# Editing a minibinder against a bacterial tetratricopeptide repeat protein

Target sequence: MSAVDGDNPVVRLCAEGMRAEAEGRPQDARALFLQAWELSRDDYEACIAAHYVARHQDSSRDALHWNQTAFDRARAVGDERVLGFQASLLLNLGKSHEDLGAFTEARALYERAFRALDAVPESPYRDIVQGGITRGLERVAIALADT

Starting binder, 94 residues: MSREELRKLLRDNFFQFLFLGTVDDDSDNAAEVLLQGLVAILESVAEELGVEDEDTRELIRELIDELKDAAADFDGDDTVADVFDIFEDIIDRL

Here is the predicted structure of the unmutated complex.
Amino acid sequence: MSAVDGDNPVVRLCAEGMRAEAEGRPQDARALFLQAWELSRDDYEACIAAHYVARHQDSSRDALHWNQTAFDRARAVGDERVLGFQASLLLNLGKSHEDLGAFTEARALYERAFRALDAVPESPYRDIVQGGITRGLERVAIALADT
Amino acid sequence: MSREELRKLLRDNFFQFLFLGTVDDDSDNAAEVLLQGLVAILESVAEELGVEDEDTRELIRELIDELKDAAADFDGDDTVADVFDIFEDIIDRL
């Protein structure tokens, strides 16, 4: 059972933004993601929109802000619709901390992301997210060993 | 399962895969894996869920064959945008 409602207008704007990004139009993608955020009406929609807005920030601090917003809004939903999101949200939040040099925090978030994979159905995309988490843990282990 | 239900199932799963797969540093594999995800969804419909309409069942078999041929031809120049095009064509044909 899918956790995403593909008919939701916020979800559709975010998908249009991903298409624009893949077509080499990042300014169009950013505008679509922000439009989705402005259109959002509840925590579910806000979580989805914030997740995508975070992709197009000029600074790591701003990306952290939006990834934290996405995670917090998912928690506020508090039901099964967002359980499948947790691994990706924690992965991106961990990456945001890593980019700011907060490696202990990043490691903890990546470890939580790995455990959150239990809520993601087996799929090629689960493997992609797991790969991202594993590579993040490896980078952070190296960074922490140097300190 | 009706065509409308099939279109919704495909959209929901495709957009979930986009959400789950938003890791910026692994774009080289994303197109192929997303396409393989579409194949897996259609195969599940054909084998496990079933569809009401015989014309739709035949279309699904044709789509599966077309996607597998496309996947066999994928290389390093194929992008997520190409998979978006394939996905939209599938939806339009349903």
């Amino acid at each position: 059972m899918s956790a995403v409602d593909g008919d939701n207008p916020v979800v559709r704007l975010c998908a249009e933004g991903m298409r624009a990004e893949a077509e080499g139009r990042p300014q169009d993608a950013r505008a679509l993601f922000l439009q989705a955020w402005e259109l959002s009406r509840d925590d579910y929609e806000a979580c989805i929109a914030a997740h995508y807005v975070a992709r197009h920030q000029d600074s790591s601090r701003d990306a952290l802000h939006w990834n934290q917003t996405a995670f917090d809004r998912a928690r506020a939903v508090g039901d099964e619709r967002v359980l499948g999101f947790q691994a990706s949200l924690l992965l991106n939040l961990g990456k945001s901390h890593e980019d700011l040099g907060a490696f202990t925090e990043a490691r903890a978030l990546y470890e939580r992301a790995f455990r959150a994979l239990d809520a993601v159905p087996e799929s090629p995309y689960r493997d992609i997210v797991q790969g991202g988490i594993t590579r993040g843990l490896e980078r952070v282990a190296i960074a922490l060993a140097d300190t | 399962m009706s065509r409308e239900e099939l279109r919704k199932l495909l959209r929901d799963n495709f957009f979930q895969f986009l959400f789950l797969g938003t890791v910026d540093d692994d774009s080289d594999n994303a197109a192929e894996v997303l396409l393989q995800g579409l194949v897996a969804i259609l195969e599940s419909v054909a084998e496990e869920l079933g569809v009401e309409d015989e014309d739709t069942r035949e279309l699904i078999r044709e789509l599966i064959d077309e996607l597998k041929d496309a996947a066999a031809d994928f290389d390093g120049d194929d992008t997520v945008a190409d998979v978006f095009d394939i996905f939209e064509d599938i939806i339009d044909r349903l």

Nothing was measured in the lab: every structure and outcome here was computed.

The site on this tetratricopeptide repeat protein spanned an N-terminal loop and several helices. Binder helix 1 ran from the target's loop residues S2 to D7, past V11 and A15, to a largely hydrophobic patch around I48, Y52 and F85. Binder helix 2 lay against target Y125 and I128, and helix 4 against target M18, R19 and A22. Each trial was made on, and compared with, the best design so far, called the working design.

## Trial 1: F19Y+E88Q

Tagged with F19Y+E88Q, the binder was predicted to bind far less readily, and no reliable complex emerged. Binder F19 had nestled among target I48, H51, Y52, F85, S88 and L89, while binder E88 had formed a salt bridge with target R19. An added hydroxyl might have fitted that pocket poorly, and an amide could not keep the ion pair, but the effects were not separated. Both edits were dropped.

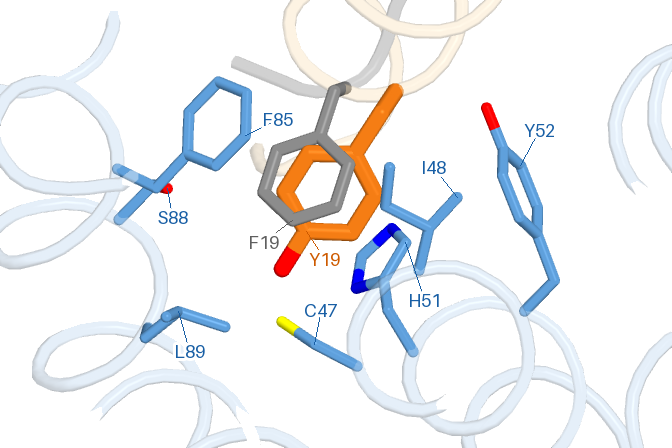
F19Y beside target I48, H51, Y52 and F85, with the old side chain gray, the new one orange and target residues blue. Throughout, dashed lines are the polar contacts of just the one model drawn; some don't hold up in repeat predictions, and the text doesn't count them.

## Trial 2: D24Y

Within the binder, D24Y increased the predicted affinity. The loop aspartate had made no lasting contact, whereas tyrosine rested against target M18, and binder T22 gained a backbone hydrogen bond to target N92. The longer side chain probably helped by reaching the target surface. D24Y entered the working design.

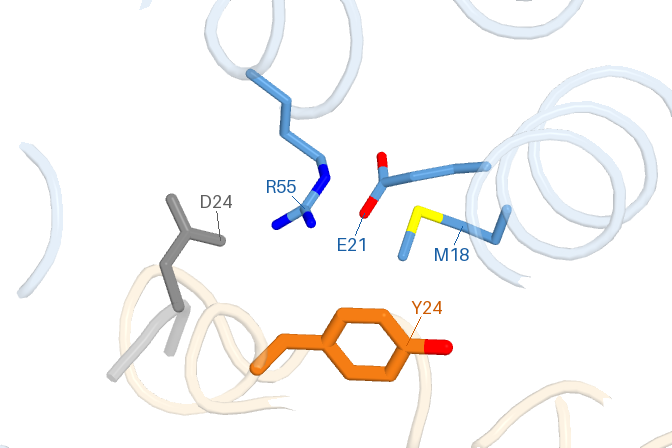
D24Y with target M18, E21 and R55.

## Trial 3: E88R

E88R rendered the binder far less potent in the prediction, leaving no dependable binding position. It replaced the helix 4 glutamate that paired with target R19, so repulsion between two arginines was a likely cause. Loss of that pairing could also have contributed to trial 1. E88 stayed.

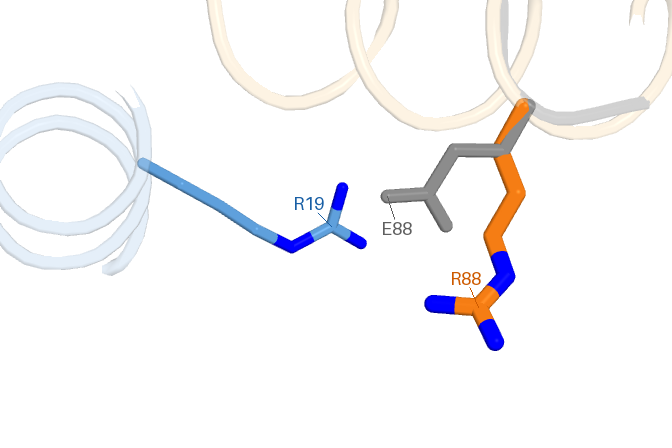
E88R, laid onto the earlier design's pose, with target R19.

## Trial 4: F15V+T22A+D73N

Carrying F15V+T22A+D73N, the binder was greatly impaired in modelled binding. At binder position 15, valine touched target V4 and V11 but lost the ring's contacts with G6 and A15. Alanine at binder position 22 gave up target N92 and K95 and only grazed M18. Binder position 73 stayed off the interface. Lost packing plausibly mattered, though no single edit could be blamed, and none was kept.

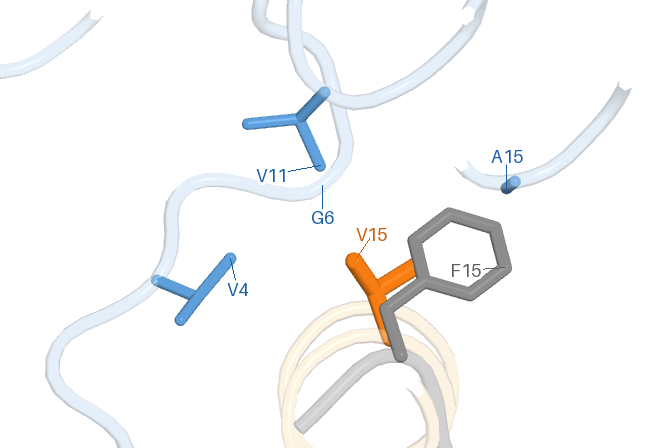
F15V with target V4, G6, V11 and A15.

## Trial 5: D12N

With D12N, predicted affinity fell below that of the working design. Asparagine removed a negative charge near target D5 and kept the hydrogen bond to the backbone of target G6, but the backbone hydrogen bond with target S2 disappeared. Easing the apparent repulsion seemingly did not repay the looser hold on this loop. D12 was retained.

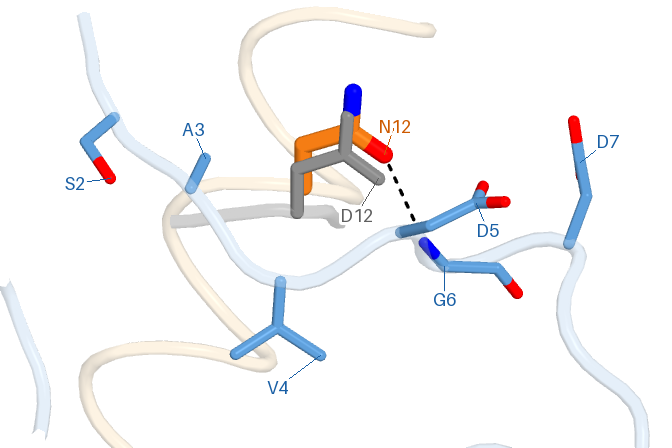
D12N with the target loop from S2 to D7.

## Trial 6: L18F+A40L+V80I

L18F+A40L+V80I was predicted to weaken binding sharply. On helix 1, phenylalanine kept target M18 but lost A15 and a backbone hydrogen bond to Y52. On helix 2, leucine met target S123 instead of P124, and on helix 4, isoleucine hardly reached target A22. Binder F84 also lost target M18. The added bulk may have shifted closely seated helices, and the set was discarded.

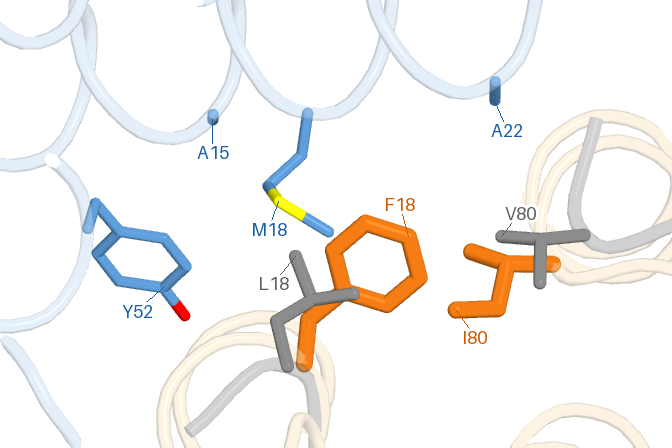
L18F and V80I with target A15, M18, A22 and Y52.

## Trial 7: Q16L+L20G+Y24E

Given Q16L+L20G+Y24E, the binder was expected to bind far more readily. Binder L16 kept glutamine's contact with target V4 and added Y125. Binder L20 had leaned on target Y125 and I128, while glycine only skimmed these and S88, L91 and V129, perhaps letting helix 1 settle closer. Binder E24 traded tyrosine's contact with target M18 for salt bridges to R135 and R139.

The gain came despite lost backbone hydrogen bonds to target S2 and N92. It belonged to the set as a whole, and all three edits were carried forward.

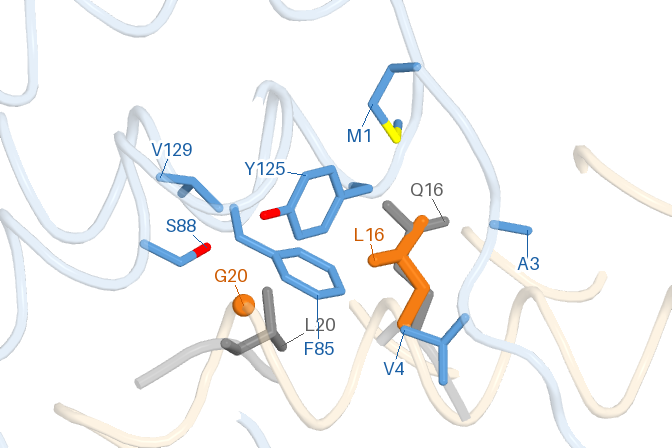
Q16L and L20G with target V4, F85, S88, Y125 and V129.

## Trial 8: L16M

The L16M change decreased the binder's computed affinity. Methionine kept target V4 and Y125 and added A3 and F85, but elsewhere binder F17, L18 and V33 lost target Y125, A15 and I128, respectively. The longer chain may have gained its own contacts by unseating other residues. L16 stayed.

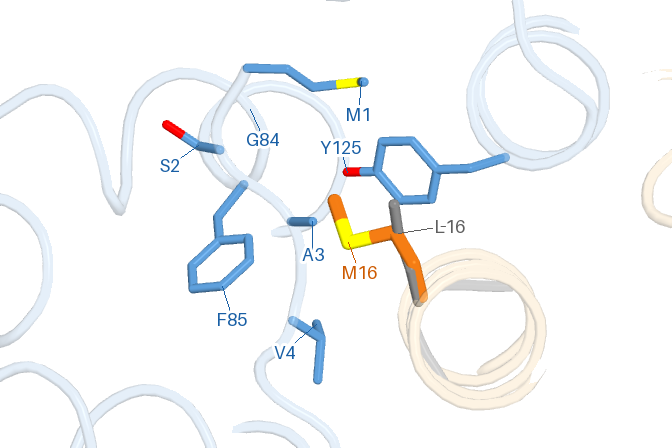
L16M with target A3, V4, F85 and Y125.

## Trial 9: E24V

E24V made the binder less potent in the model. Valine lay against target I128 but forfeited the salt bridges to R135 and R139, and binder F17 and L18 again lost target Y125 and A15. Since the original aspartate had found no steady partner, glutamate probably suited this loop position through reach as well as charge. E24 was retained.

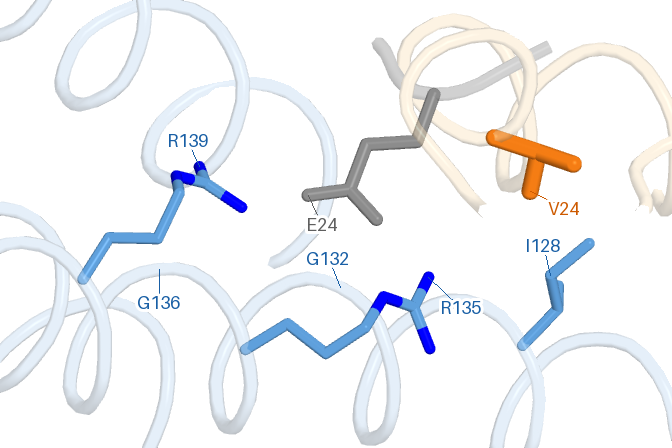
E24V with target I128, R135 and R139.

## Trial 10: V23S

With V23S, the binder was impaired in predicted binding relative to the working design. Valine in this loop had packed against target L91, whereas the smaller, polar serine merely brushed L91 and N92. A new salt bridge from binder R11 to target D7 apparently did not offset the lost nonpolar contact. V23 stayed.

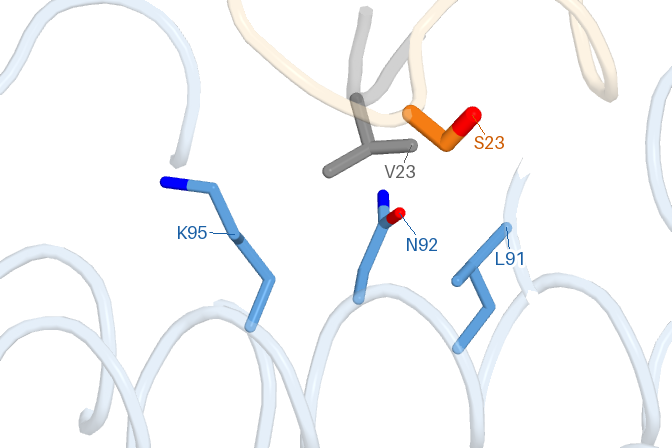
V23S with target L91, N92 and K95.

## Trial 11: F84Y

For F84Y, computed affinity diminished. On helix 4, tyrosine kept phenylalanine's packing against target M18 and R19, and added contact with A22 and a backbone hydrogen bond to R19. These contacts did not explain the decline, although partly burying a hydroxyl can carry a cost. The edit was dropped.

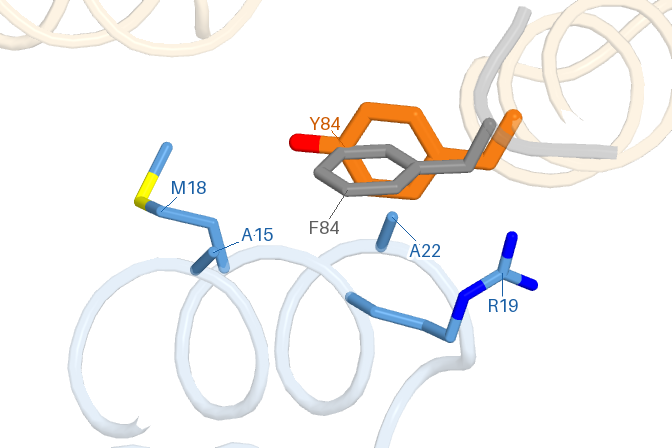
F84Y with target A15, M18, R19 and A22.

## Trial 12: A81G

A81G was predicted to weaken binding greatly. The binder's alanine had sat against target A22, which glycine scarcely reached. Glycine also tends to destabilize helices, so removing one methyl group may have cost both a close fit and the steadiness of helix 4. A81 stayed.

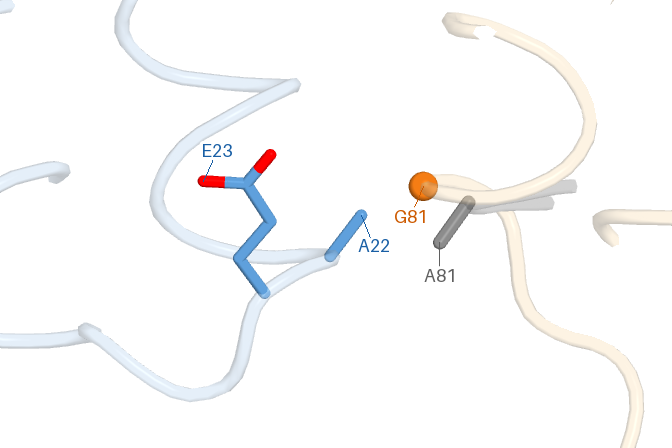
A81G with target A22 and E23.

## Trial 13: S27M+V33Q

Bearing S27M+V33Q on helix 2, the binder was modelled to bind more readily. Serine had made no steady contact, but methionine reached target M18 and R55. Glutamine packed on target I128, as valine had. In the adjoining loop, binder E24 gained a backbone hydrogen bond to target R55, and binder D25 paired with target K95 while also nearing the like-charged D99. Binder F19 lost its packing on target Y52.

The new methionine contacts offered a plausible explanation, but neither edit was tested alone. Both joined the working design.

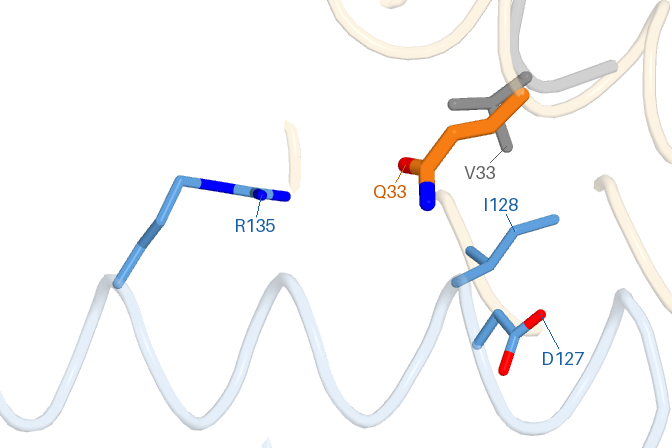
V33Q with target D127, I128 and R135.

## Trial 14: L16R+L34S+G37L

Together, L16R+L34S+G37L cut the predicted affinity steeply, and no trustworthy complex was obtained. Binder L16 had sat among target V4, F85 and Y125, a poor setting for a charge. On helix 2, binder L34 and G37 had only grazed target I128 and P124. Serine might have loosened the fold, and leucine might have crowded the proline, but the causes remained unresolved. None was kept.

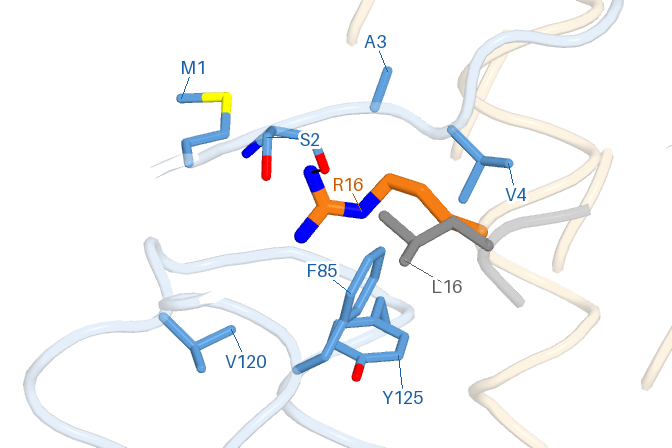
L16R with target V4, F85, V120 and Y125.

## Trial 15: T22A

T22A left the binder about equally potent in the prediction. Alanine lost threonine's hydrogen bonds to target H51 and N92 and its packing on R55, but kept packing on H51 and Y52 and the backbone hydrogen bond to R55. The hydroxyl thus seemed dispensable here. This cast suspicion on F15V in trial 4, although T22 had different contacts then. The working design kept T22.

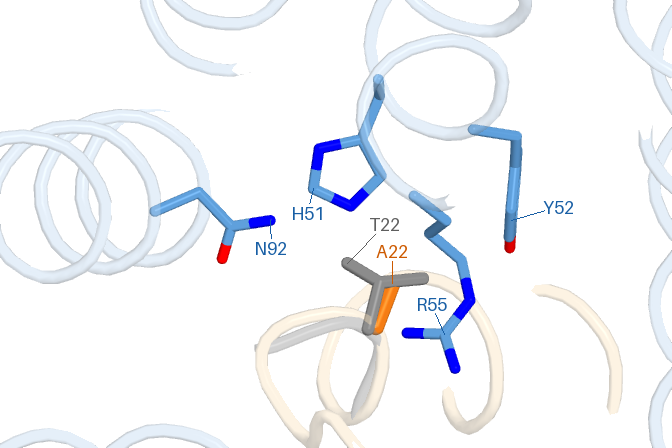
T22A with target H51, Y52, R55 and N92.

## Trial 16: F15Y

Carrying F15Y, the binder was essentially unchanged in modelled binding. Tyrosine covered target G6, V11 and A15 just as phenylalanine had, and binder R11 gained packing on target G6 and R12. Unlike binder position 84, this position appeared to have room for a hydroxyl. With no clear gain, F15 stayed.

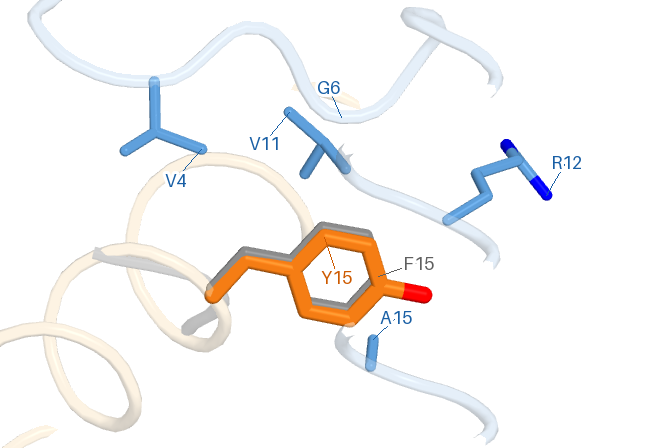
F15Y with target G6, V11, R12 and A15.

## Trial 17: T22A+V23A+I41V

With T22A+V23A+I41V, predicted affinity stayed near that of the working design. Binder A22 behaved as in trial 15. Binder A23 lost valine's contact with target K95 but still packed on L91, and added packing and a backbone hydrogen bond with N92. Binder position 41 had no steady contact either way. Holding on to target L91 may have distinguished alanine from the earlier serine, though the backgrounds differed. The edits were not adopted.

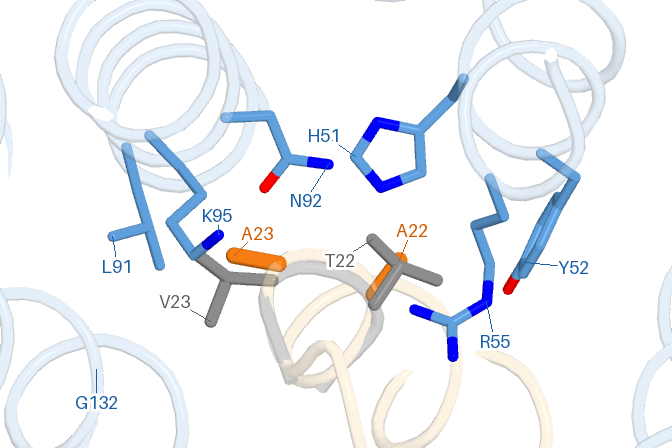
T22A and V23A with target H51, Y52, R55, L91 and N92.

## Trial 18: K8N+D12E+F84M

K8N+D12E+F84M was predicted to weaken binding severely. Binder N8 lost lysine's salt bridges to target D5 and D7. Binder E12 hydrogen-bonded to target S2 but no longer to the G6 backbone, and binder M84 kept target R19 but lost M18. Binder F15 also shifted from target G6 and A15 toward V4, I48 and Y52. Any of these changes could have contributed, and the set was dropped.

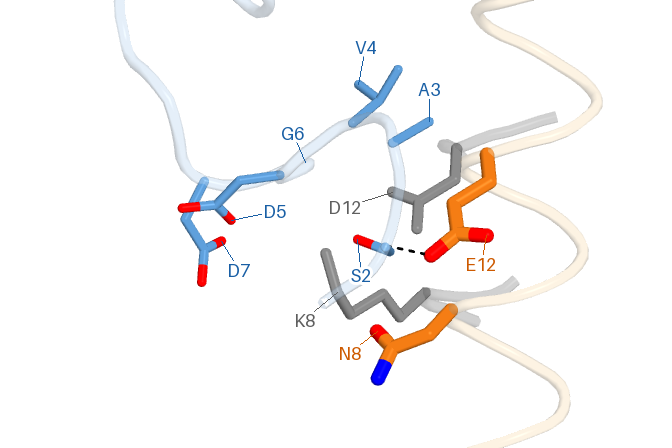
D12E and K8N with the target loop from S2 to D7.

## The final design

The best design came from trial 13 and differed from the start by Q16L+L20G+D24E+S27M+V33Q. Its interface was modelled with confidence, and its predicted binding was far stronger than that of the starting binder.

Final sequence: MSREELRKLLRDNFFLFLFGGTVEDDMDNAAEQLLQGLVAILESVAEELGVEDEDTRELIRELIDELKDAAADFDGDDTVADVFDIFEDIIDRL

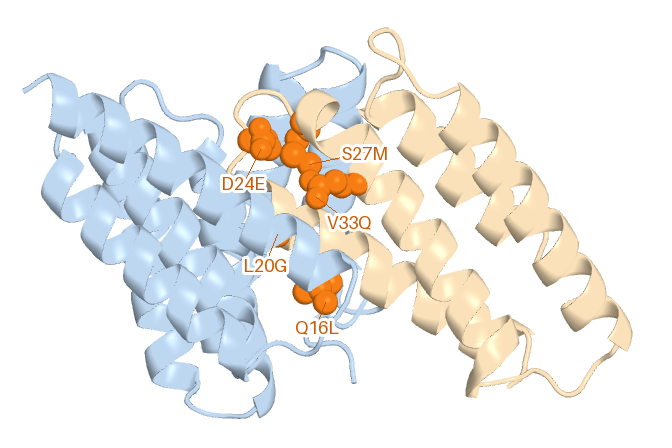
The whole final complex, with the target pale blue, the binder pale orange and the side chains that differ from the start as orange spheres.

## What this target wants from a binder

Along binder helix 1, the predictions favored an aromatic ring at 15 over target V11 and A15, and leucine at 16 against target V4, F85 and Y125. Binder F19 filled the pocket by target I48, H51 and F85, though it was never edited alone. Position 22 accepted threonine or alanine, and 23 seemed to need a nonpolar side chain on target L91. Binder G20, M27 and Q33 were favored only as parts of sets.

Favored designs also answered the target's charges: binder E24 paired with target R135, D25 with K95, D85 and E88 with R19, and K8 with D5 and D7. Binder D12 held the target's N-terminal loop, while on helix 4, A81 and F84 fitted against target M18, R19 and A22.

The predictions argued against asparagine at binder position 12, methionine at 16, serine at 23, valine at 24 and tyrosine at 84, and most strongly against glycine at 81 and arginine at 88. Combined edits also cautioned against shrinking position 15, charging 16, or adding bulk at 18, 37, 40 and 80, though none of those effects was isolated.